# Shaping a minibinder against CopR

Our target is the transcriptional activator protein CopR from Bacteroidota, or possibly one domain of it: MILIVDDKPENIFSLDKTLQAKGFRTDSALSGEEALKKCLKNEYALIILDVQMPEMDGYEVAEFLSSSKKTKDIPIIFLPPRQKLTGSFPNLLTLTVWRA

We start from this minibinder of 92 residues: QNPSEGEELPPFPILDNKRGVTFFVFFWRLDPDDESLPVSRAEVELVKGKKSIRRRLPPEDYSHITGGDDQLAAGNPEIAYKYAEKLEKAIN

Folding the sequences together gives this model.
């Protein structure tokens, strides 16, 4: 099951349709906090994580997930901002794995 | 690269803490603004610490891919994990 995290329902709807057409089961969260709560209760094979969200952004969510034994092994794909990329990934991704 | 393959689209990073790696799948499109055109070239990259390895993909992996960021994002994990073991062996 794939968790889609995005604060905009229209983005969730669009990606959900795409993934379901490929035969994937999906779940969604409208905030970083909701996503963290769902990860405690459910098991996901992949998290698709929008970066730009109010209050708790995608990098903060990824930091929390990476620091917890229950969730650190779930792969995370990041959706950068539609009109611009955040120029750096200043969290774990930028400091440990991102080279560009 | 070959200009006839178009422009490289922004990649979507895949963080995999269990493997200690980050995957990137790069797609090209002859016209980035025409989402009806299929992906014209693809590459996969694995980054592990200070090391990285990047490979050009065969057309069967990408020539069917059309659409916008949602379709590209949905395809990225399938490609990355198809090559994950080979990339891990090659980088070590």
């Amino acid at each position: 099951m794939i968790l889609i995290v995005d604060d905009k329902p229209e983005n969730i709807f669009s990606l959900d349709k795409t993934l379901q057409a490929k035969g994937f089961r999906t779940d969604s969260a409208l905030s970083g906090e909701e996503a963290l709560k769902k990860c405690l209760k459910n098991e996901y094979a992949l998290i698709i994580l929008d970066v730009q969200m109010p209050e708790m952004d995608g990098y903060e969510v990824a930091e929390f997930l990476s620091s917890s034994k229950k969730t650190k092994d779930i792969p995370i794909i990041f959706l950068p901002p539609r009109q611009k990329l955040t120029g750096s990934f200043p969290n774990l991704l930028t400091l440990t794995v991102w080279r560009a | 690269q070959n200009p006839s393959e178009g422009e490289e689209l922004p990649p979507f990073p895949i963080l995999d803490n269990k493997r200690g790696v980050t995957f990137f799948v790069f797609f090209w499109r002859l016209d980035p603004d025409d989402e009806s055109l299929p992906v014209s070239r693809a590459e996969v990259e694995l980054v592990k610490g200070k090391k990285s390895i990047r490979r050009r993909l065969p057309p069967e992996d990408y020539s069917h891919i059309t659409g916008g960021d949602d379709q590209l994002a949905a395809g990225n994990p399938e490609i990355a994990y198809k090559y994950a073991e080979k990339l891990e062996k090659a980088i070590n």

Let's look first at the site. A strand of the target, running through Ile76, Ile77 and Phe78, pairs with the binder's first strand through backbone hydrogen bonds. On one side, the binder's helix meets a target helix bearing Ser14, Thr18 and Lys22. Elsewhere, a binder loop reaches target Ser66 and Asp73, and the binder's sheet meets target Trp98.

All the structures and outcomes here are predictions, with no measured affinities behind them. Each candidate carries one or more mutations in the binder and is compared with the parent, meaning the best design so far.

## The paired strand and the binder's sheet

We begin with Ile14→Trp. In the parent, Ile14 sits in the first strand and rests against target Ile77. The result is a large predicted loss. No binding arrangement emerges with any confidence, so we have no new contacts to read, but the indole is probably too bulky for the space beside the paired strands.

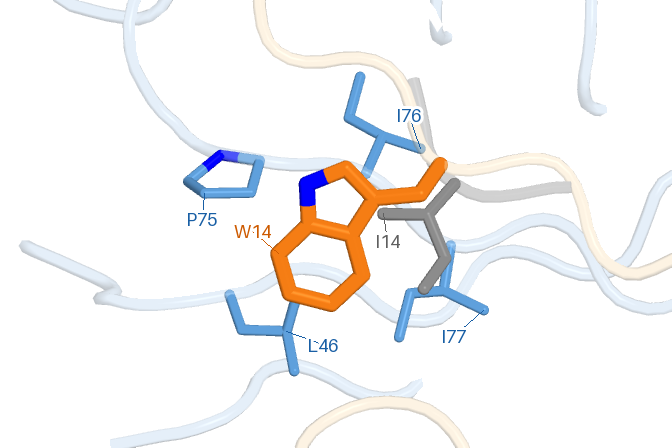
Ile14→Trp near target Leu46, Pro75, Ile76 and Ile77, with the old side chain in gray, the new one in orange and the target's residues in blue. Each close-up shows one of several predicted models, with close polar atoms joined by dashes; some don't hold up in repeat predictions, and the text doesn't count them.

Next comes Ser52→Tyr, in the fourth strand, where the serine has no lasting contact with the target. The calculation strongly disfavors it and cannot place the binder reliably. The contacts don't explain this, though an effect on the binder's own fold is possible.

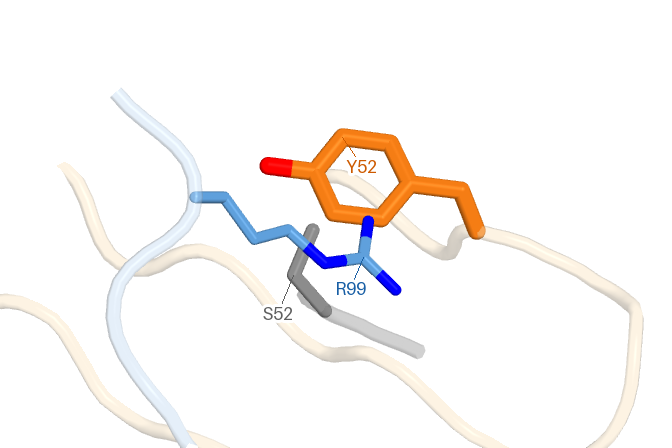
Ser52→Tyr, overlaid on the parent's pose, with target Arg99.

Back in the first strand, we have Leu15→Phe. The leucine makes a backbone hydrogen bond with target Ile76 and lies against both that residue and target Phe78. This candidate is expected to be a much weaker binder, and its placement is uncertain. Both side chains are hydrophobic, which suggests that shape matters here too.

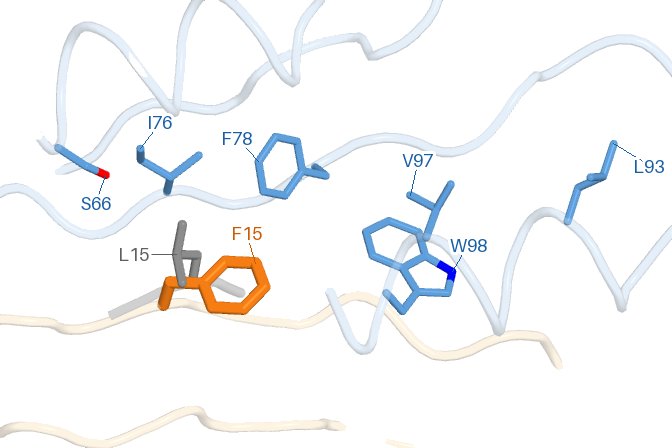
Leu15→Phe among target residues including Ser66, Ile76, Phe78 and Trp98.

## The helix and the loop beside target Asp73

Asp70→Ala takes us to the helix. The aspartate hydrogen-bonds to target Ser14, touches target Leu15 and forms a salt bridge with target Arg82. The mutation is predicted to impair binding severely. Alanine holds none of those contacts, the binder shifts, and its Gln71 and Ala74 lose their packing against target Thr18 and Lys22, respectively, with Ala74 moving to Thr18. The carboxylate appears to anchor this part of the helix.

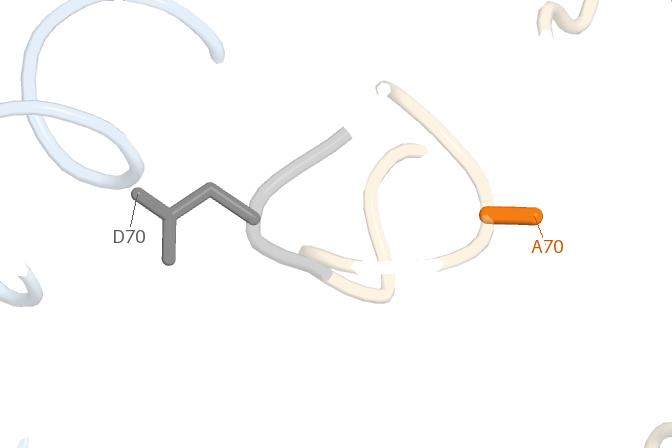
Asp70→Ala, with the parent binder overlaid on the candidate's pose.

Now consider Lys18→Arg, in the loop after the first strand, where the lysine leans on target Asp73. We get a predicted loss. Arginine still reaches Asp73, but the binder moves: its Pro10 and Pro11 meet target Trp98, while its Leu15 leaves target Phe78 and its Tyr81 leaves target Pro75. Keeping the positive charge is apparently not enough to keep the fit.

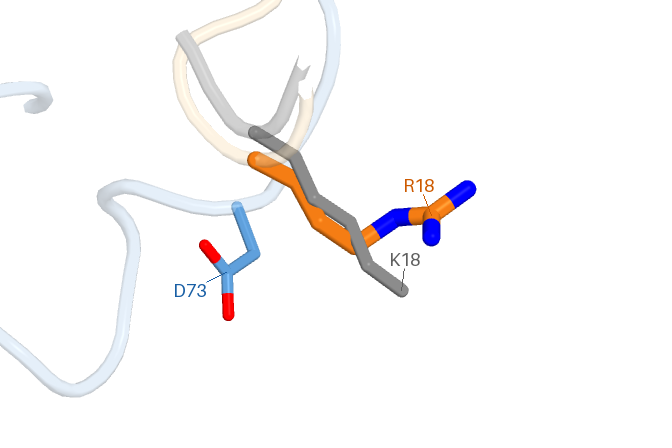
Lys18→Arg beside target Asp73.

Ala73→Lys changes a helix residue that only grazes target Ile77 and Leu79. Predicted binding falls sharply, and no dependable complex forms in the model. A long, charged side chain probably has nowhere to go against this hydrophobic surface. A light contact need not mean spare room.

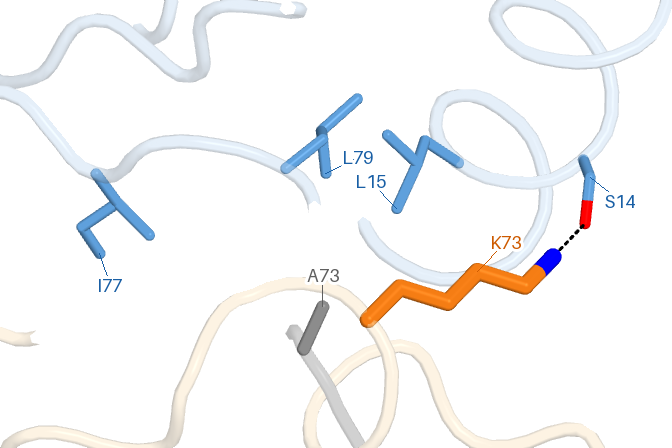
Ala73→Lys with target Ser14, Leu15, Ile77 and Leu79.

## Around the target's strand and its flanks

In the second strand, Phe24→Glu replaces a ring that lies against target Trp98. Predicted binding is essentially unchanged. The glutamate finds no steady partner, and packing is also lost between binder Leu15 and target Phe78 and between binder Gln71 and target Thr18. The ring seems dispensable, but the mutation is not carried forward.

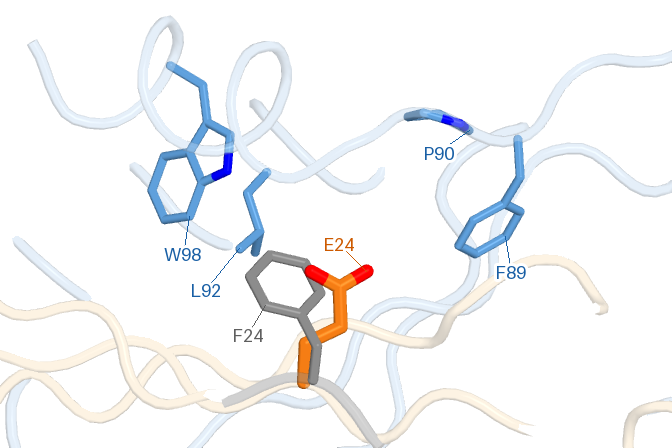
Phe24→Glu with target Phe89, Pro90, Leu92 and Trp98.

Asp69→Glu lengthens an acidic helix residue that just brushes target Arg82. The calculation has no real preference, so the parent stays. Glutamate only skims target Pro81 and Arg82, presumably too loosely for its extra reach to matter.

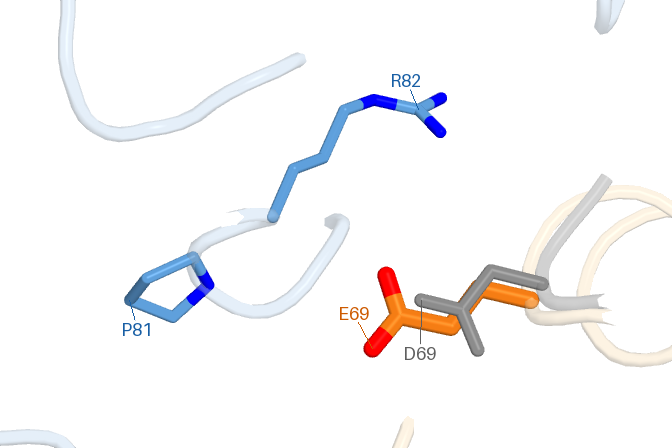
Asp69→Glu beside target Pro81 and Arg82.

With Leu15→Glu, we return to the leucine that contacts target Ile76 and Phe78. The predicted loss is large, leaving no trustworthy model of the complex. Burying a charge here is likely costly. Taken together with the phenylalanine variant, this suggests a need for both leucine's nonpolar character and its shape.

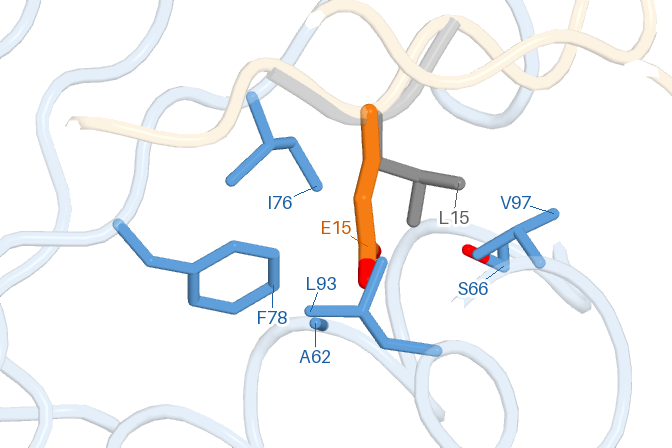
Leu15→Glu, overlaid on the parent's pose, near target residues including Ser66, Ile76 and Phe78.

Our next candidate combines Phe12→Tyr, Lys18→Arg and Lys51→Tyr. In the parent, Phe12 of the first strand sits against target Ile77 and Pro80, Lys18 meets target Asp73, and Lys51 of the fourth strand has no regular partner on the target. The combination is heavily disfavored by the calculation, and the binder cannot be positioned with confidence. The arginine is already unfavorable alone, and a hydroxyl at position 12 may suit its nonpolar neighbors poorly, but we cannot divide up the blame.

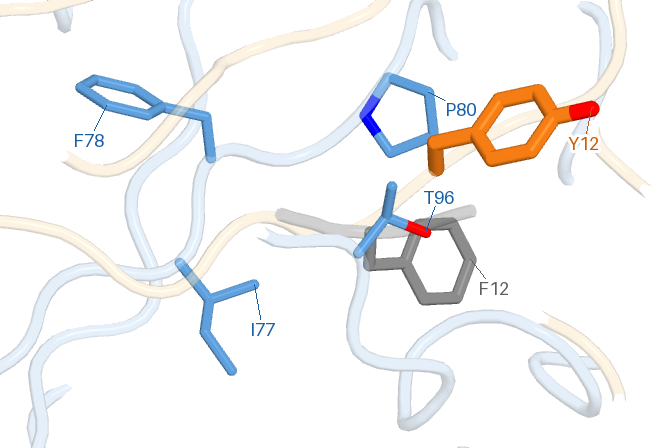
Phe12→Tyr with target Ile77, Phe78, Pro80 and Thr96.

Take Asp33→Gly, Asp69→Gln and Pro77→Ile together. Binder Asp33 is in a loop with no stable target contact. In the helix, Asp69 brushes target Arg82, and Pro77 rests on target Leu46 and Ile77. This candidate is predicted to improve binding, and it becomes the parent with all three mutations.

Gly33 still has no partner, while Gln69 hydrogen-bonds to the backbone of target Pro80 and lies against it and target Arg82. The binder's new Ile77 keeps the proline's partners and adds target Ile48. Binder Glu78 also settles against target Lys22, though binder Leu15 slips off target Phe78. Fuller hydrophobic packing and the new hydrogen bond are both plausible causes, and neither is tested alone.

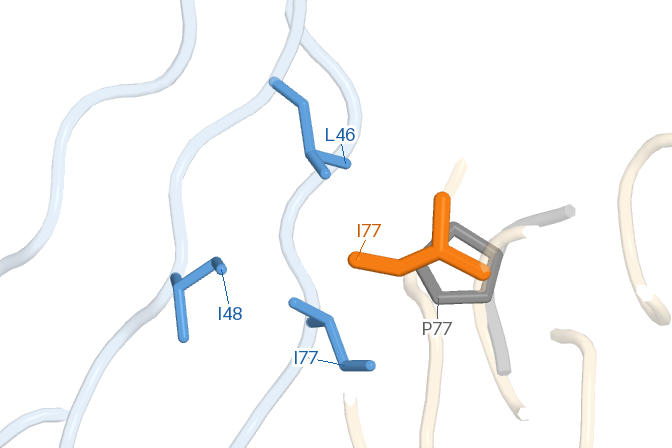
Binder Pro77→Ile with target Leu46, Ile48 and Ile77.

## The binder's loops and the rim of the site

On this parent we try Pro11→Val, Asn17→Glu and Phe26→Asp. Pro11, just before the first strand, touches target Leu92 and Leu95. Asn17, in the loop after it, hydrogen-bonds to target Ser66 and the backbone of target Lys72, while Phe26 in the second strand scarcely reaches target Arg99. We see a large predicted loss.

Val11 now contacts target Arg99, and Asp26 forms a salt bridge with that same arginine. Glu17 keeps the bond to Ser66 but loses the one to Lys72, perhaps because glutamate lacks asparagine's amide donor. Whichever mutation is responsible, a new salt bridge does not rescue the set.

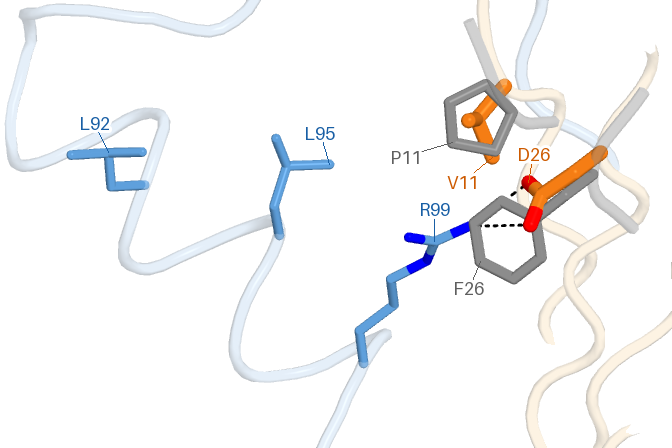
Pro11→Val and Phe26→Asp with target Leu92, Leu95 and Arg99.

Lys18→Ile revisits the loop lysine that lies against target Asp73. This one is expected to bind far more weakly. Isoleucine loses the contact and the binder shifts, parting its Pro10 from target Pro80 and breaking the hydrogen bonds from its Pro13 to target Phe78 and its Asn17 to target Ser66. Since arginine also falls short, lysine's charge and slender, flexible shape may both help seat this loop.

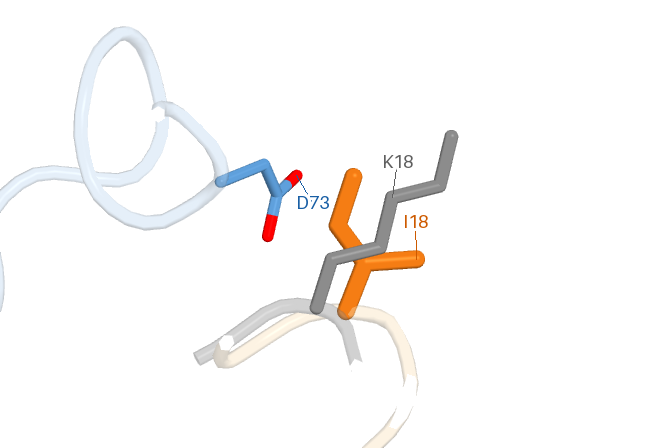
Lys18→Ile beside target Asp73.

On the helix, Ala74→Glu replaces a small residue touching target Lys22. The prediction comes out about level, and we keep alanine. Glu74 contacts target Leu19 and Lys22, but binder Glu78 loses its packing and salt bridge with that lysine. One interaction may simply be traded for another.

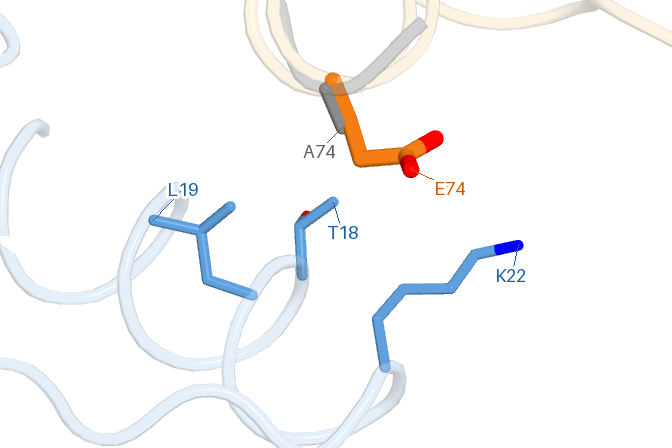
Ala74→Glu with target Thr18, Leu19 and Lys22.

Then we have Pro11→Gly, Asn17→Glu and Tyr81→Leu. The proline contacts target Leu92 and Leu95, the asparagine bonds to target Ser66 and Lys72, and the tyrosine, on the helix, rests on target Pro75. Together they are predicted to impair binding.

Gly11 hardly reaches target Phe78 and Pro80, and Glu17 again keeps only the Ser66 bond. Binder Leu81 and Ile77 both meet target Phe24, with the latter leaving target Ile77. Both candidates that alter Pro11 and Asn17 lose ground, which argues for keeping the pair without telling us which matters.

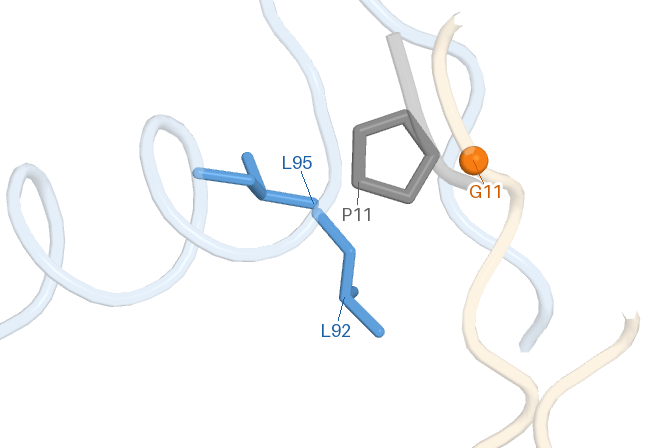
Pro11→Gly with target Leu92 and Leu95.

Glu7→Ser lies in the binder's opening loop, where the glutamate has no persistent target contact. The calculation disfavors it. Serine finds no partner either, and binder Pro11 exchanges target Leu92 for Phe89. These contacts offer no clear explanation.

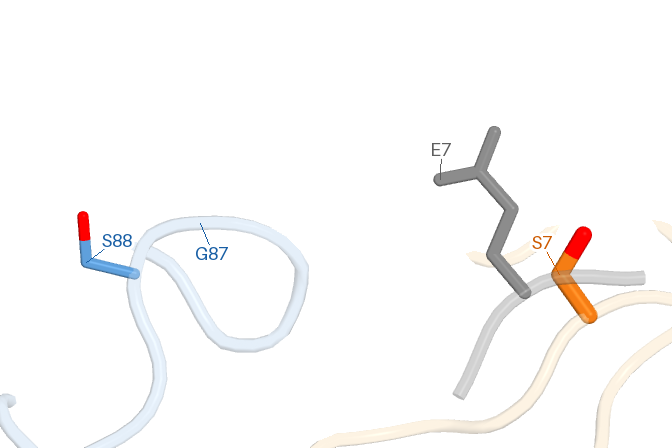
Glu7→Ser near target Gly87 and Ser88.

## The helix face over target Leu46 and Ile77

Ala80→Phe changes a helix residue that makes no steady contact with the target. Here we have a predicted gain, and the candidate becomes the parent. The ring lies against target Leu46 and Pro75, while binder Tyr81 gives up its contact with that proline. Binder Ile77 moves from target Ile77 toward target Ile2 and Phe24. Phenylalanine probably covers a hydrophobic patch that alanine is too short to reach.

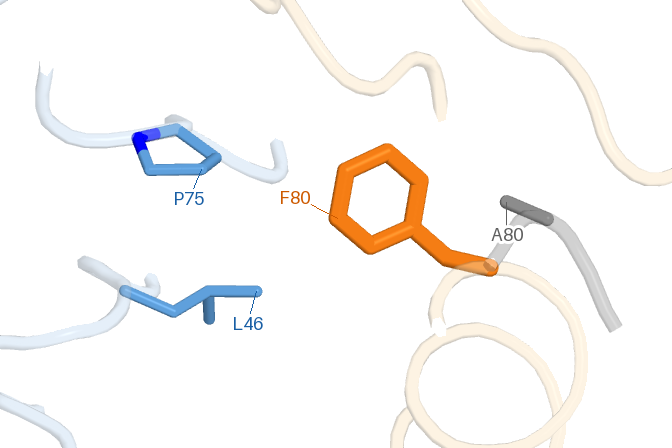
Ala80→Phe with target Leu46 and Pro75.

One helical turn away, Asn76→Ala shortens a polar side chain that presses on target Ile77. The mutation is favored by the calculation and is kept. Alanine makes only glancing contact, but binder Ile77 regains its packing against target Ile77 and leaves target Ile2. Removing the amide may let the neighboring hydrophobic residues fit together better.

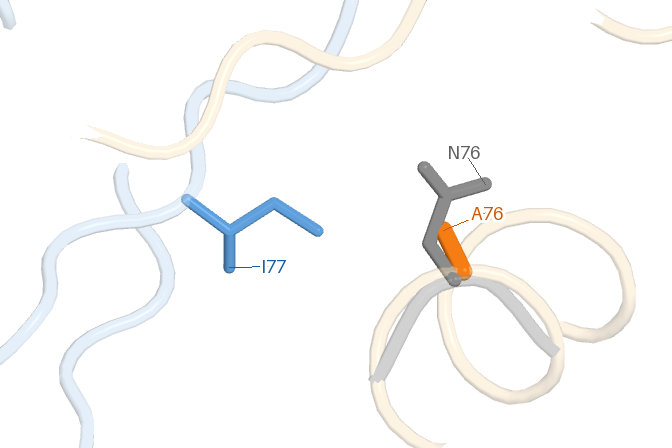
Asn76→Ala beside target Ile77.

## The whole interface

That candidate is the best of the series and is expected to be a much stronger binder than the start. It carries Asp33→Gly, Asp69→Gln, Asn76→Ala, Pro77→Ile and Ala80→Phe.

Here is its sequence: QNPSEGEELPPFPILDNKRGVTFFVFFWRLDPGDESLPVSRAEVELVKGKKSIRRRLPPEDYSHITGGQDQLAAGAIEIFYKYAEKLEKAIN

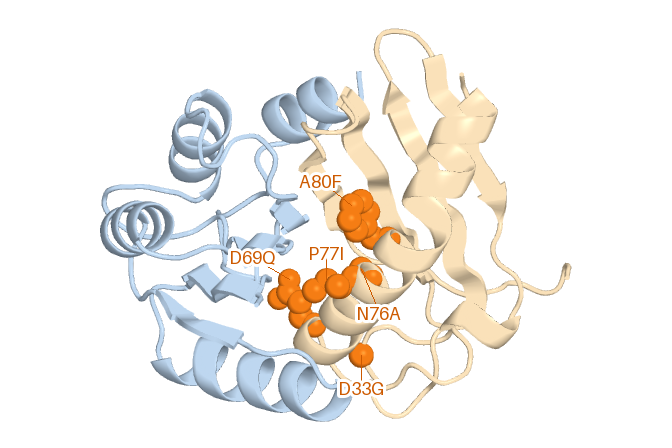
The final complex, with the target in pale blue, the binder in pale orange and the side chains that differ from the start as orange spheres.

So what does CopR want from a binder? The predictions favor a strand whose Pro13 and Leu15 pair with the backbone of target Phe78 and Ile76, supported by the closely fitting hydrophobic side chains of binder Phe12, Ile14 and Leu15. In the following loop, they favor lysine at 18 against target Asp73 and, less certainly, asparagine at 17.

Along the binder's helix, they favor Asp70 as a polar anchor to target Ser14 and Arg82, small residues at 73 and 76, and an aromatic ring at 80 over target Leu46 and Pro75. Isoleucine at 77 and glutamine at 69 fit this picture, though their support comes from a combined change.

The calculations argue against larger rings at binder positions 14 and 15, a charge at 15 or 73, and the loss of Lys18 or Asp70. Positions 24 and 74 tolerate glutamate without predicted benefit. And as positions 7 and 52 remind us, a residue with no steady target contact is not necessarily free to change.